Reading a two-helix binder against a glycosyltransferase domain

The surface this binder covers is a greasy strip with a positively charged rim. It belongs to a glycosyltransferase subfamily 4-like N-terminal domain-containing protein from Mucilaginibacter, and the sequence used here may be only one domain of it. The binder is a 72-residue minibinder that lays two helices across the strip. Everything below comes from computation: no binder was made or tested, and both the structures and the effects on binding are predictions.

Target: MNKILIVSNLLRIGGAEKLLYEVVGFARANNLEPVILILDSYDREHYDPIYEQMNVKVVRTRISLIKNFRSPMQMLQSVIWIIRLRYFARKLYKSIHVIGLYNLDKVYHGINHNRRFFWNVNNAIQFVDRKFPYSAEYFGNGNDTIVCINKYQATEMQSQYGLDLLKAKITVFKLFLGGHDTN
Starting design: MDDDDDDDEQLKKEIKKLIKIVEAMIARVKILIAATDNSGEPDPKKNKKYTEMLEFLQEMYKILKEMLKDLD

In silico complex, binder last:
Amino acid sequence: MNKILIVSNLLRIGGAEKLLYEVVGFARANNLEPVILILDSYDREHYDPIYEQMNVKVVRTRISLIKNFRSPMQMLQSVIWIIRLRYFARKLYKSIHVIGLYNLDKVYHGINHNRRFFWNVNNAIQFVDRKFPYSAEYFGNGNDTIVCINKYQATEMQSQYGLDLLKAKITVFKLFLGGHDTN
Amino acid sequence: MDDDDDDDEQLKKEIKKLIKIVEAMIARVKILIAATDNSGEPDPKKNKKYTEMLEFLQEMYKILKEMLKDLD
């Protein structure tokens, strides 16, 4: 069993998508087979042909989550989305990786696994109150790991949530593109 | 394990229940479309609304059936 599931929003051009690409490269360099699950788009995007050429599997929910539904049809869509997510997460993966902590409210309860990695792509100052908006609940599982791309992110996570609330492991992990990326 | 029979069986149960709900909704929307088609007062906005609902429900049905087939 060498497969890992990597969950992200989109495959457009952006910082989160660049991090996803780096995580895929790292996984393959370590003889892991990444499978990418995309939550928020239905159609091919910038990175789809790149992953096809790399022979990396990309799957999509093909249903958008509606958080503030106002009709029975939207409620049905949300229920089916949750079922769809549970379906994709039922397979045995070595680990689950979620790109972006803004995906916590979408996947934390729907993707149950004892080796989950949540990749932080933001700094606290990017939010309205200059602190992370995530419930401390998401960080109370000692089997979970929060992956930060630099020490500053790790420090602000520890400062905001503290040792009493933050049971999840925090690690700093620098990723490099395979070779030079024309900085 | 995916052979954890309780989790897979619970998921199959929920999918089957949703399929029945979607089938019932499809049947009702088809009746509404037929009623608007046979009406002496055509309502293109209402017909378009029901047609879009039907297309959505048919896509949800397809997704549910595909998952159930894979789980069987």
């Amino acid at each position: 069993m060498n497969k890992i599931l990597i969950v992200s929003n989109l495959l457009r051009i952006g910082g989160a998508e660049k991090l996803l690409y780096e995580v895929v490269g790292f996984a393959r360099a370590n003889n892991l087979e990444p499978v990418i699950l995309i939550l928020d788009s239905y159609d091919r995007e910038h990175y789809d042909p790149i992953y096809e050429q790399m022979n990396v599997k990309v799957v999509r929910t093909r249903i958008s989550l509606i958080k503030n539904f106002r009709s029975p049809m939207q409620m049905l869509q949300s229920v089916i989305w949750i079922i769809r997510l549970r379906y994709f997460a039922r397979k045995l993966y070595k680990s689950i990786h979620v790109i972006g902590l803004y995906n916590l409210d979408k996947v934390y309860h729907g993707i149950n696994h004892n080796r989950r990695f949540f990749w932080n792509v933001n700094n606290a100052i990017q939010f309205v109150d200059r602190k992370f908006p995530y419930s401390a609940e998401y960080f109370g599982n000692g089997n979970d790991t929060i992956v930060c791309i630099n020490k500053y992110q790790a420090t602000e996570m520890q400062s905001q949530y503290g040792l009493d609330l933050l049971k999840a492991k925090i690690t700093v992990f620098k990723l490099f593109l395979g070779g030079h990326d024309t900085n | 394990m995916d052979d954890d029979d309780d989790d897979d069986e619970q998921l199959k149960k929920e999918i089957k229940k949703l399929i029945k709900i979607v089938e019932a909704m499809i049947a009702r929307v088809k009746i509404l479309i037929a009623a608007t088609d046979n009406s002496g007062e055509p309502d293109p906005k209402k017909n378009k609304k029901y047609t879009e609902m039907l297309e959505f429900l048919q896509e949800m049905y397809k997704i549910l059936k595909e998952m159930l087939k894979d789980l069987d």

On the target, M73, L76, V79, I80 and I83 supply most of the grease, while R62, R84, R86 and R90 bring positive charge, with Y87 among them. In the starting model, helix 1 of the binder sets L11, I15, L18, V22 and M25 along the strip, and its E14 pairs with target R86. Helix 2 adds M53, F56, L57, M60 and L64 over the grease, then I63, E66, M67, D70 and L71 among the arginines and Y87. Each candidate below changes the best design so far, which at first is the starting design.

Q: Does the M53L/M67F variant hold on to the target more tightly in the model?
A: Seemingly not; its predicted grip loosens greatly, and the best design so far stays as it was. Both positions are on helix 2, where M53 touches target M73 and M67 lies against R84 and Y87. With the mutations, the model finds no placement it trusts. Both new side chains are still hydrophobic, so lost greasiness doesn't explain the result.

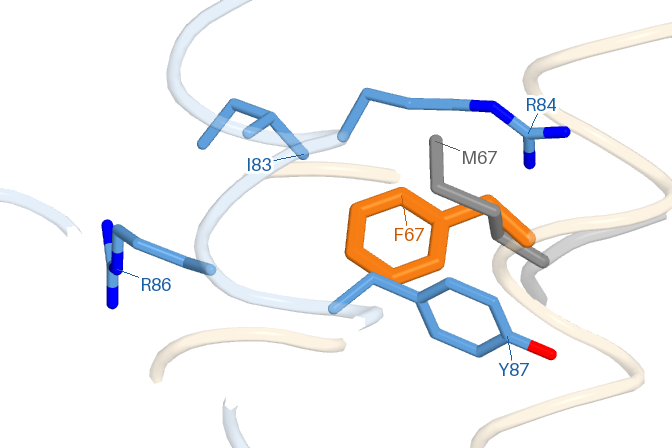
Close-up of M67F laid onto the earlier design's pose, with the old side chain gray, the new one orange and target residues I83, R84, R86 and Y87 blue. The close-ups each come from a single predicted structure, whose polar contacts are dashed; only those that persist from model to model count as bonds in the text.

Q: Sort D8K/E66R into one of three predicted bins: stronger binder, weaker binder, or no change.
A: Weaker binder, by a large predicted margin, so neither mutation is kept. D8, early in helix 1, only grazes target R90, while E66 on helix 2 forms a salt bridge with R62. Both replacements put positive charge near a target arginine, and repulsion is a likely reason that no reliable pose emerges.

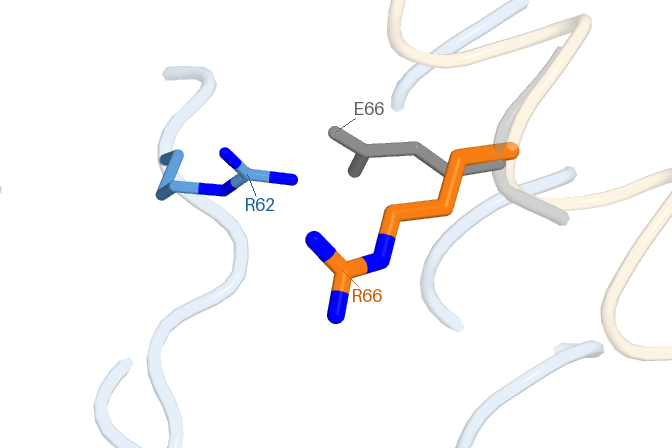
Close-up of E66R laid onto the earlier design's pose, beside target R62.

Q: Determine whether predicted binding rises after M67W/D70Q.
A: No, it is predicted to fall, and far. Both mutations are dropped. On helix 2, M67 rests on target R84 and Y87, and D70 hydrogen-bonds to Y87 while pairing its charge with R90. Glutamine is neutral, so it can't keep that salt bridge, which may contribute. The bulky tryptophan may matter too, and the pair can't be separated.

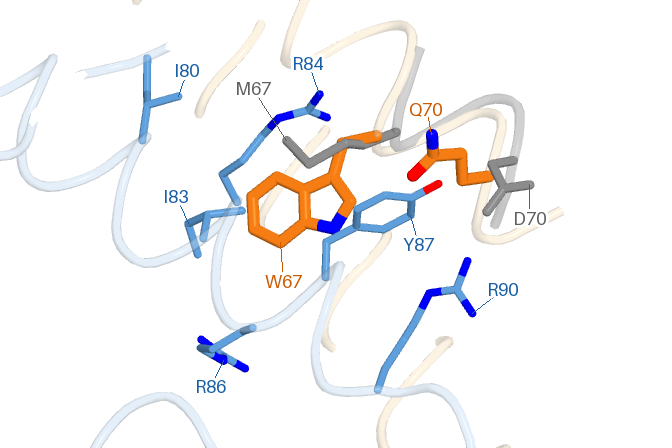
Close-up of M67W and D70Q laid onto the earlier design's pose, with target residues I80, I83, R84, R86, Y87 and R90.

Q: Which direction does predicted binding move with L57I/L71E?
A: Downward, by a lot, in the prediction; the best design so far is unchanged. L57 sits on helix 2 against target M73, and L71, near the helix's end, packs against R90. A glutamate at 71 could in principle attract R90, yet the modelled complex loses its definition. The contacts don't say which mutation is responsible.

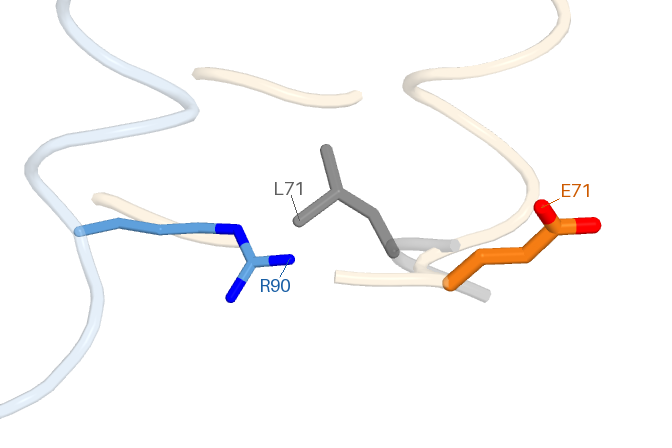
Close-up of L71E laid onto the earlier design's pose, beside target R90.

Q: Is the M1Y/M67Q variant expected to grip the target more tightly?
A: Seemingly not; the predicted grip is much looser, and the candidate is set aside. M1 is in the loose leading segment and has no steady contact to lose. M67 does, against target R84 and Y87. Glutamine is more polar than methionine, which may suit that packing poorly, though the tyrosine can't be ruled out as a contributor.

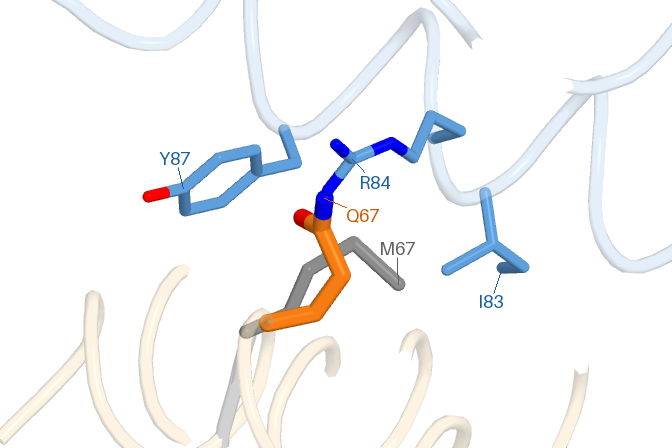
Close-up of M67Q laid onto the earlier design's pose, with target residues I83, R84 and Y87.

Q: Stronger binder, weaker binder, or no change: where does the prediction put D8S/L11E?
A: Weaker binder, again by a large predicted margin, and nothing carries forward. On helix 1, L11 packs against target I83, R86 and Y87, while D8 lies at the edge of R90's reach. The glutamate gives up a greasy side chain beside I83, a plausible cost even with arginines nearby. The model offers no dependable contacts for either new residue.

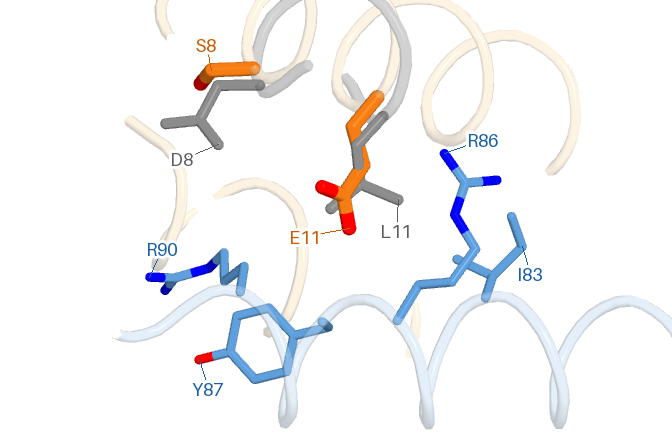
Close-up of L11E and D8S laid onto the earlier design's pose, with target residues I83, R86, Y87 and R90.

Q: Does predicted binding rise after L18F/L71V?
A: No, it falls in the prediction, plainly though less drastically than for the candidates above. The best design so far stands. L18, midway along helix 1, covers target V79; L71 on helix 2 covers R90. Both replacements remain hydrophobic but change size, one up and one down, so a poorer fit is possible. The uncertain pose leaves this open.

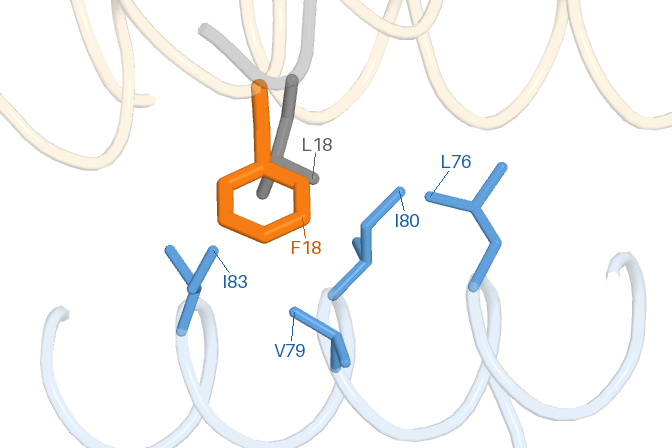
Close-up of L18F with target residues L76, V79, I80 and I83.

Q: Which way is binding predicted to go with I15R/E59R?
A: Downward, and steeply, according to the prediction; both mutations are discarded. I15 on helix 1 packs against target I83, and E59 on helix 2 sits loosely near R62. Arginine brings charge to a greasy contact at 15 and like charge towards R62 at 59. Either could explain why the complex can't be placed with confidence.

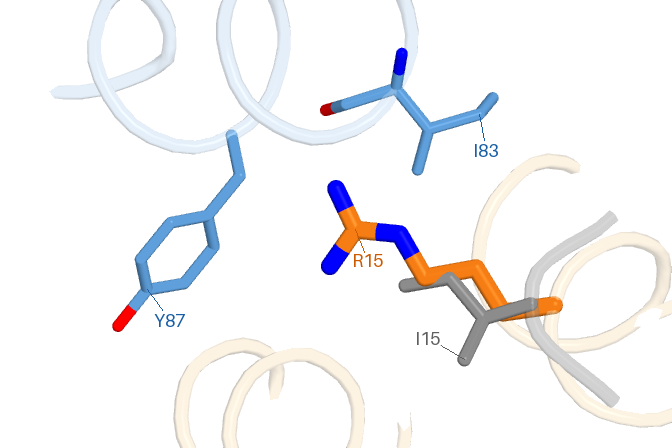
Close-up of I15R laid onto the earlier design's pose, with target residues I83 and Y87.

Q: Does the E52G/F56M variant hold the target more tightly in the prediction?
A: Seemingly yes; it is predicted to bind better, and both mutations carry forward. On helix 2, E52 has no steady contact before or after. F56 lies on target M73 and Q77; M56 keeps M73 but loses Q77. Meanwhile binder M25 gains M73, and M60 gains L76 and Q77. The slimmer methionine may let its neighbours settle closer, but the role of E52G is unresolved.

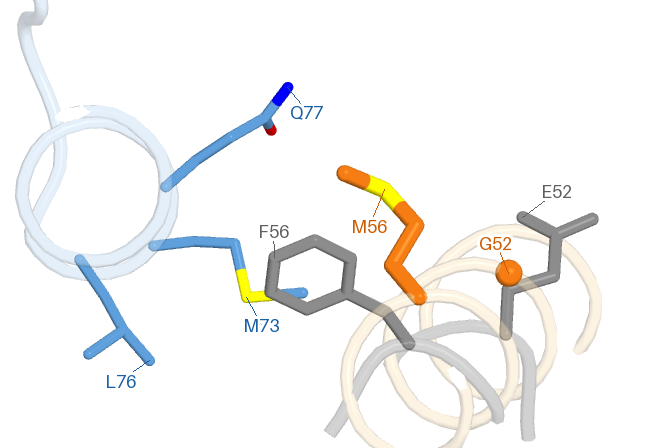
Close-up of F56M and E52G with target residues M73, L76 and Q77.

Q: Sort L11A/E14D, now built on E52G/F56M, into a predicted bin: stronger binder, weaker binder, or no change.
A: Weaker binder, with a large predicted loss, so the best design so far keeps L11 and E14. On helix 1, L11 covers target I83, R86 and Y87, and E14 touches I83 while pairing with R86. Alanine and aspartate are both smaller than what they replace, so shortened reach is a reasonable suspicion. No trustworthy pose remains to check it.

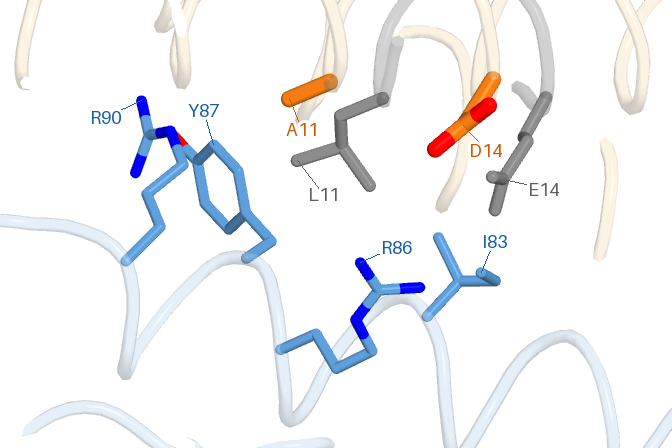
Close-up of L11A and E14D with target residues I83, R86, Y87 and R90.

Q: Determine whether binding is predicted to rise after D4E/I63K.
A: No, it is predicted to fall by a large amount, and neither mutation is kept. Here the contacts can be read. E4, in the leading loop, gains packing on target L92. K63, on helix 2, still touches R62 and R84 but now sets like charge near R84, and binder E66 loses its salt bridge with R62. Repulsion at 63 probably outweighs the gain at 4.

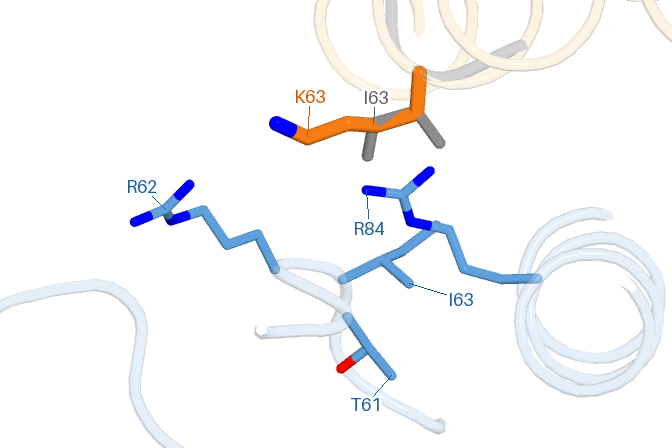
Close-up of I63K with target residues T61, R62, I63 and R84.

Q: In which direction does L18E/L71Q shift predicted binding?
A: Downward, far down, in the prediction; the best design so far is unaltered. L18 on helix 1 now covers both target V79 and I83, and L71 on helix 2 covers Y87 and R90. Both leucines give way to polar side chains. Charge at 18, facing two greasy residues, is a likely problem, though the pair was modelled only together.

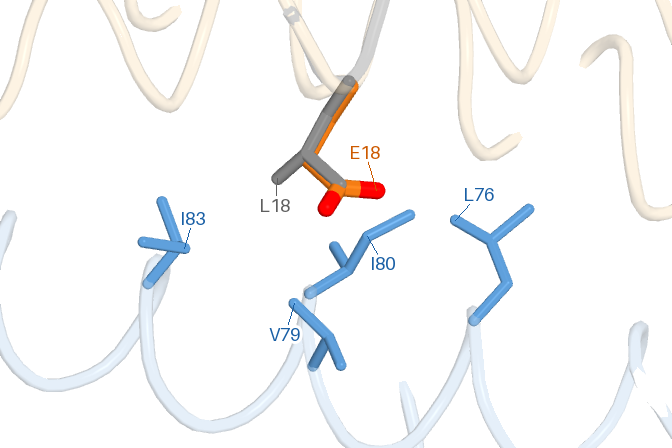
Close-up of L18E laid onto the earlier design's pose, with target residues L76, V79, I80 and I83.

Q: Is L57N/M67E predicted to cling to the target more tightly?
A: Seemingly not; the predicted grip loosens greatly, and both changes are left behind. These helix 2 positions pack on target M73 (L57) and on R84 and Y87 (M67). Asparagine is a polar partner for M73, which may hurt. Glutamate's charge might seem welcome near R84, but no clear pose shows it being used.

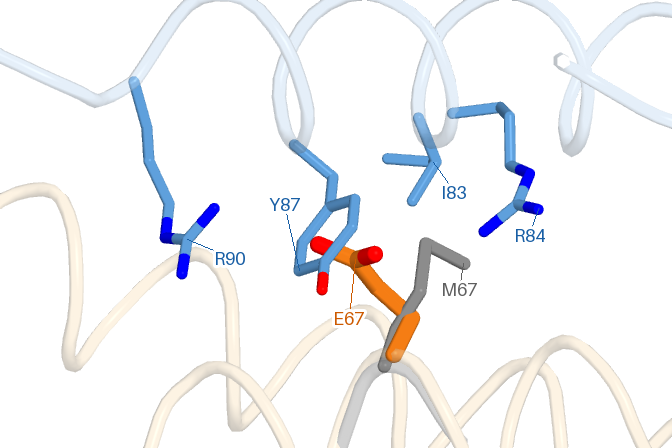
Close-up of M67E laid onto the earlier design's pose, with target residues I83, R84, Y87 and R90.

Q: Into which predicted bin does L11M/E66W fall: stronger, weaker, or unchanged?
A: Weaker binder, by a wide predicted margin, and the best design so far remains. L11 on helix 1 packs on target I83, R86 and Y87; E66 on helix 2 pairs with R62. Methionine is a mild swap, whereas tryptophan has no charge to offer R62. That lost pairing is a plausible cause, but the two effects aren't isolated.

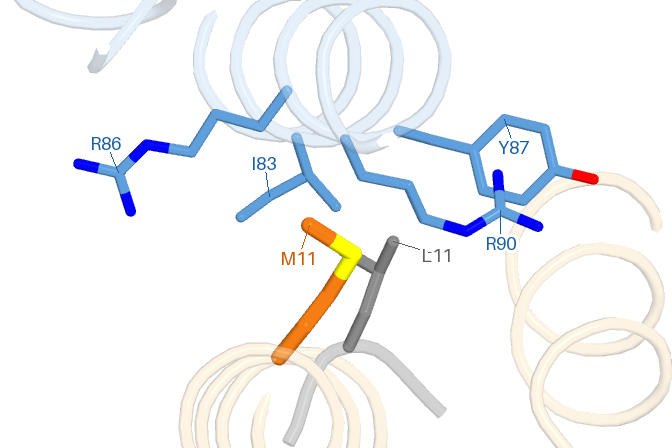
Close-up of L11M with target residues I83, R86, Y87 and R90.

Q: Does binding go up, by prediction, after E66M/D70R?
A: No, it goes down sharply in the prediction, so E66 and D70 stay. Both are acids on helix 2: E66 pairs with target R62, and D70 pairs with R90 and hydrogen-bonds to Y87. One mutation removes a negative charge and the other reverses one. Among so many arginines, that probably costs attraction, and the modelled pose becomes unreliable.

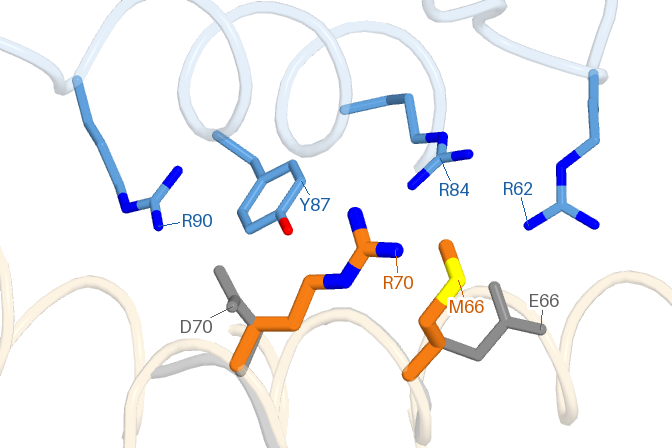
Close-up of D70R and E66M laid onto the earlier design's pose, with target residues R62, R84, Y87 and R90.

Q: Which direction does predicted binding take with D7E/M53D?
A: Upward in the prediction, a plain gain, and both mutations join the best design so far. D7 on helix 1 has no steady contact, but E7 forms a salt bridge with target R86, perhaps thanks to its longer side chain. On helix 2, D53 still touches M73, as M53 did. Binder L11 loses Y87. Why an acid is tolerated beside M73 isn't clear from the contacts.

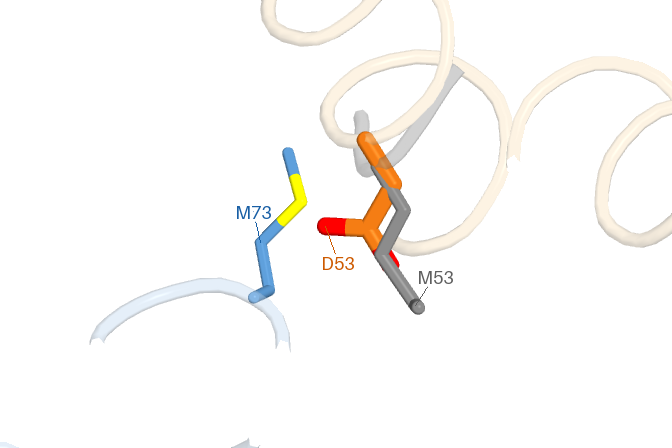
Close-up of M53D beside target M73.

Q: Does the M25L/K49F variant hold on more tightly in the model?
A: Seemingly not; its predicted grip loosens by a large margin, and neither mutation is kept. M25 on helix 1 packs on target M73 and L76, but L25 only grazes L76. K49F, on helix 2, has no steady contact either way. Binder L11 regains Y87, while V22 loses L76 and M60 loses I63. Leucine's shorter reach may be part of the cause.

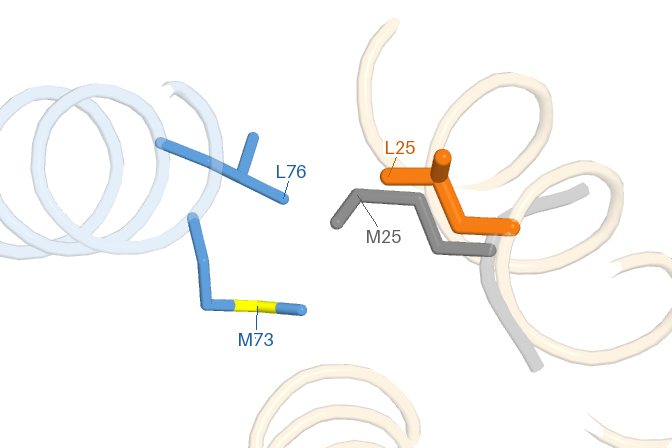
Close-up of M25L with target residues M73 and L76.

The overall best is therefore the design carrying D7E, E52G, M53D and F56M, predicted to bind far better than the starting design, with a confidently modelled interface.

Final design: MDDDDDEDEQLKKEIKKLIKIVEAMIARVKILIAATDNSGEPDPKKNKKYTGDLEMLQEMYKILKEMLKDLD

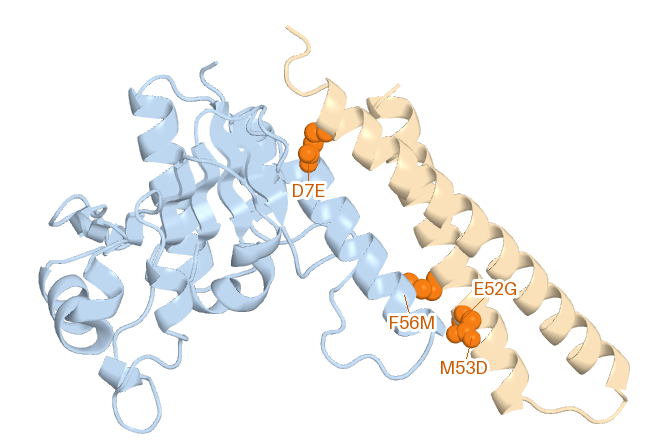
The whole final complex, with the target pale blue, the binder pale orange and the side chains that differ from the start as orange spheres.

What does this target want from a binder? The predictions favor a greasy core flanked by acids. On helix 1, L11, I15, L18, V22 and M25 cover the strip from target I83 to M73; on helix 2, M56, L57, M60 and L64 cover it from the other side. Keep these hydrophobic, but don't treat hydrophobics as interchangeable: L11M, L18F, L57I and M25L all sit in candidates predicted to be weaker, each with a second mutation that blurs the blame. F56M, in a candidate predicted to be stronger, hints that less bulk can help at 56.

Around the rim, the predictions favor acids facing arginines: E7 to R86, D8 and D70 to R90, and E59 and E66 to R62. Avoid adding positive charge here, since every candidate that does so is predicted to be much weaker. Negative charge isn't a cure-all, though: glutamate at 11, 18, 67 or 71 appears only in weaker predictions, so M67 and L71 are best left as they are beside Y87 and the arginines. D53 is the exception among the greasy contacts, and because it arrived with D7E, its own contribution remains open.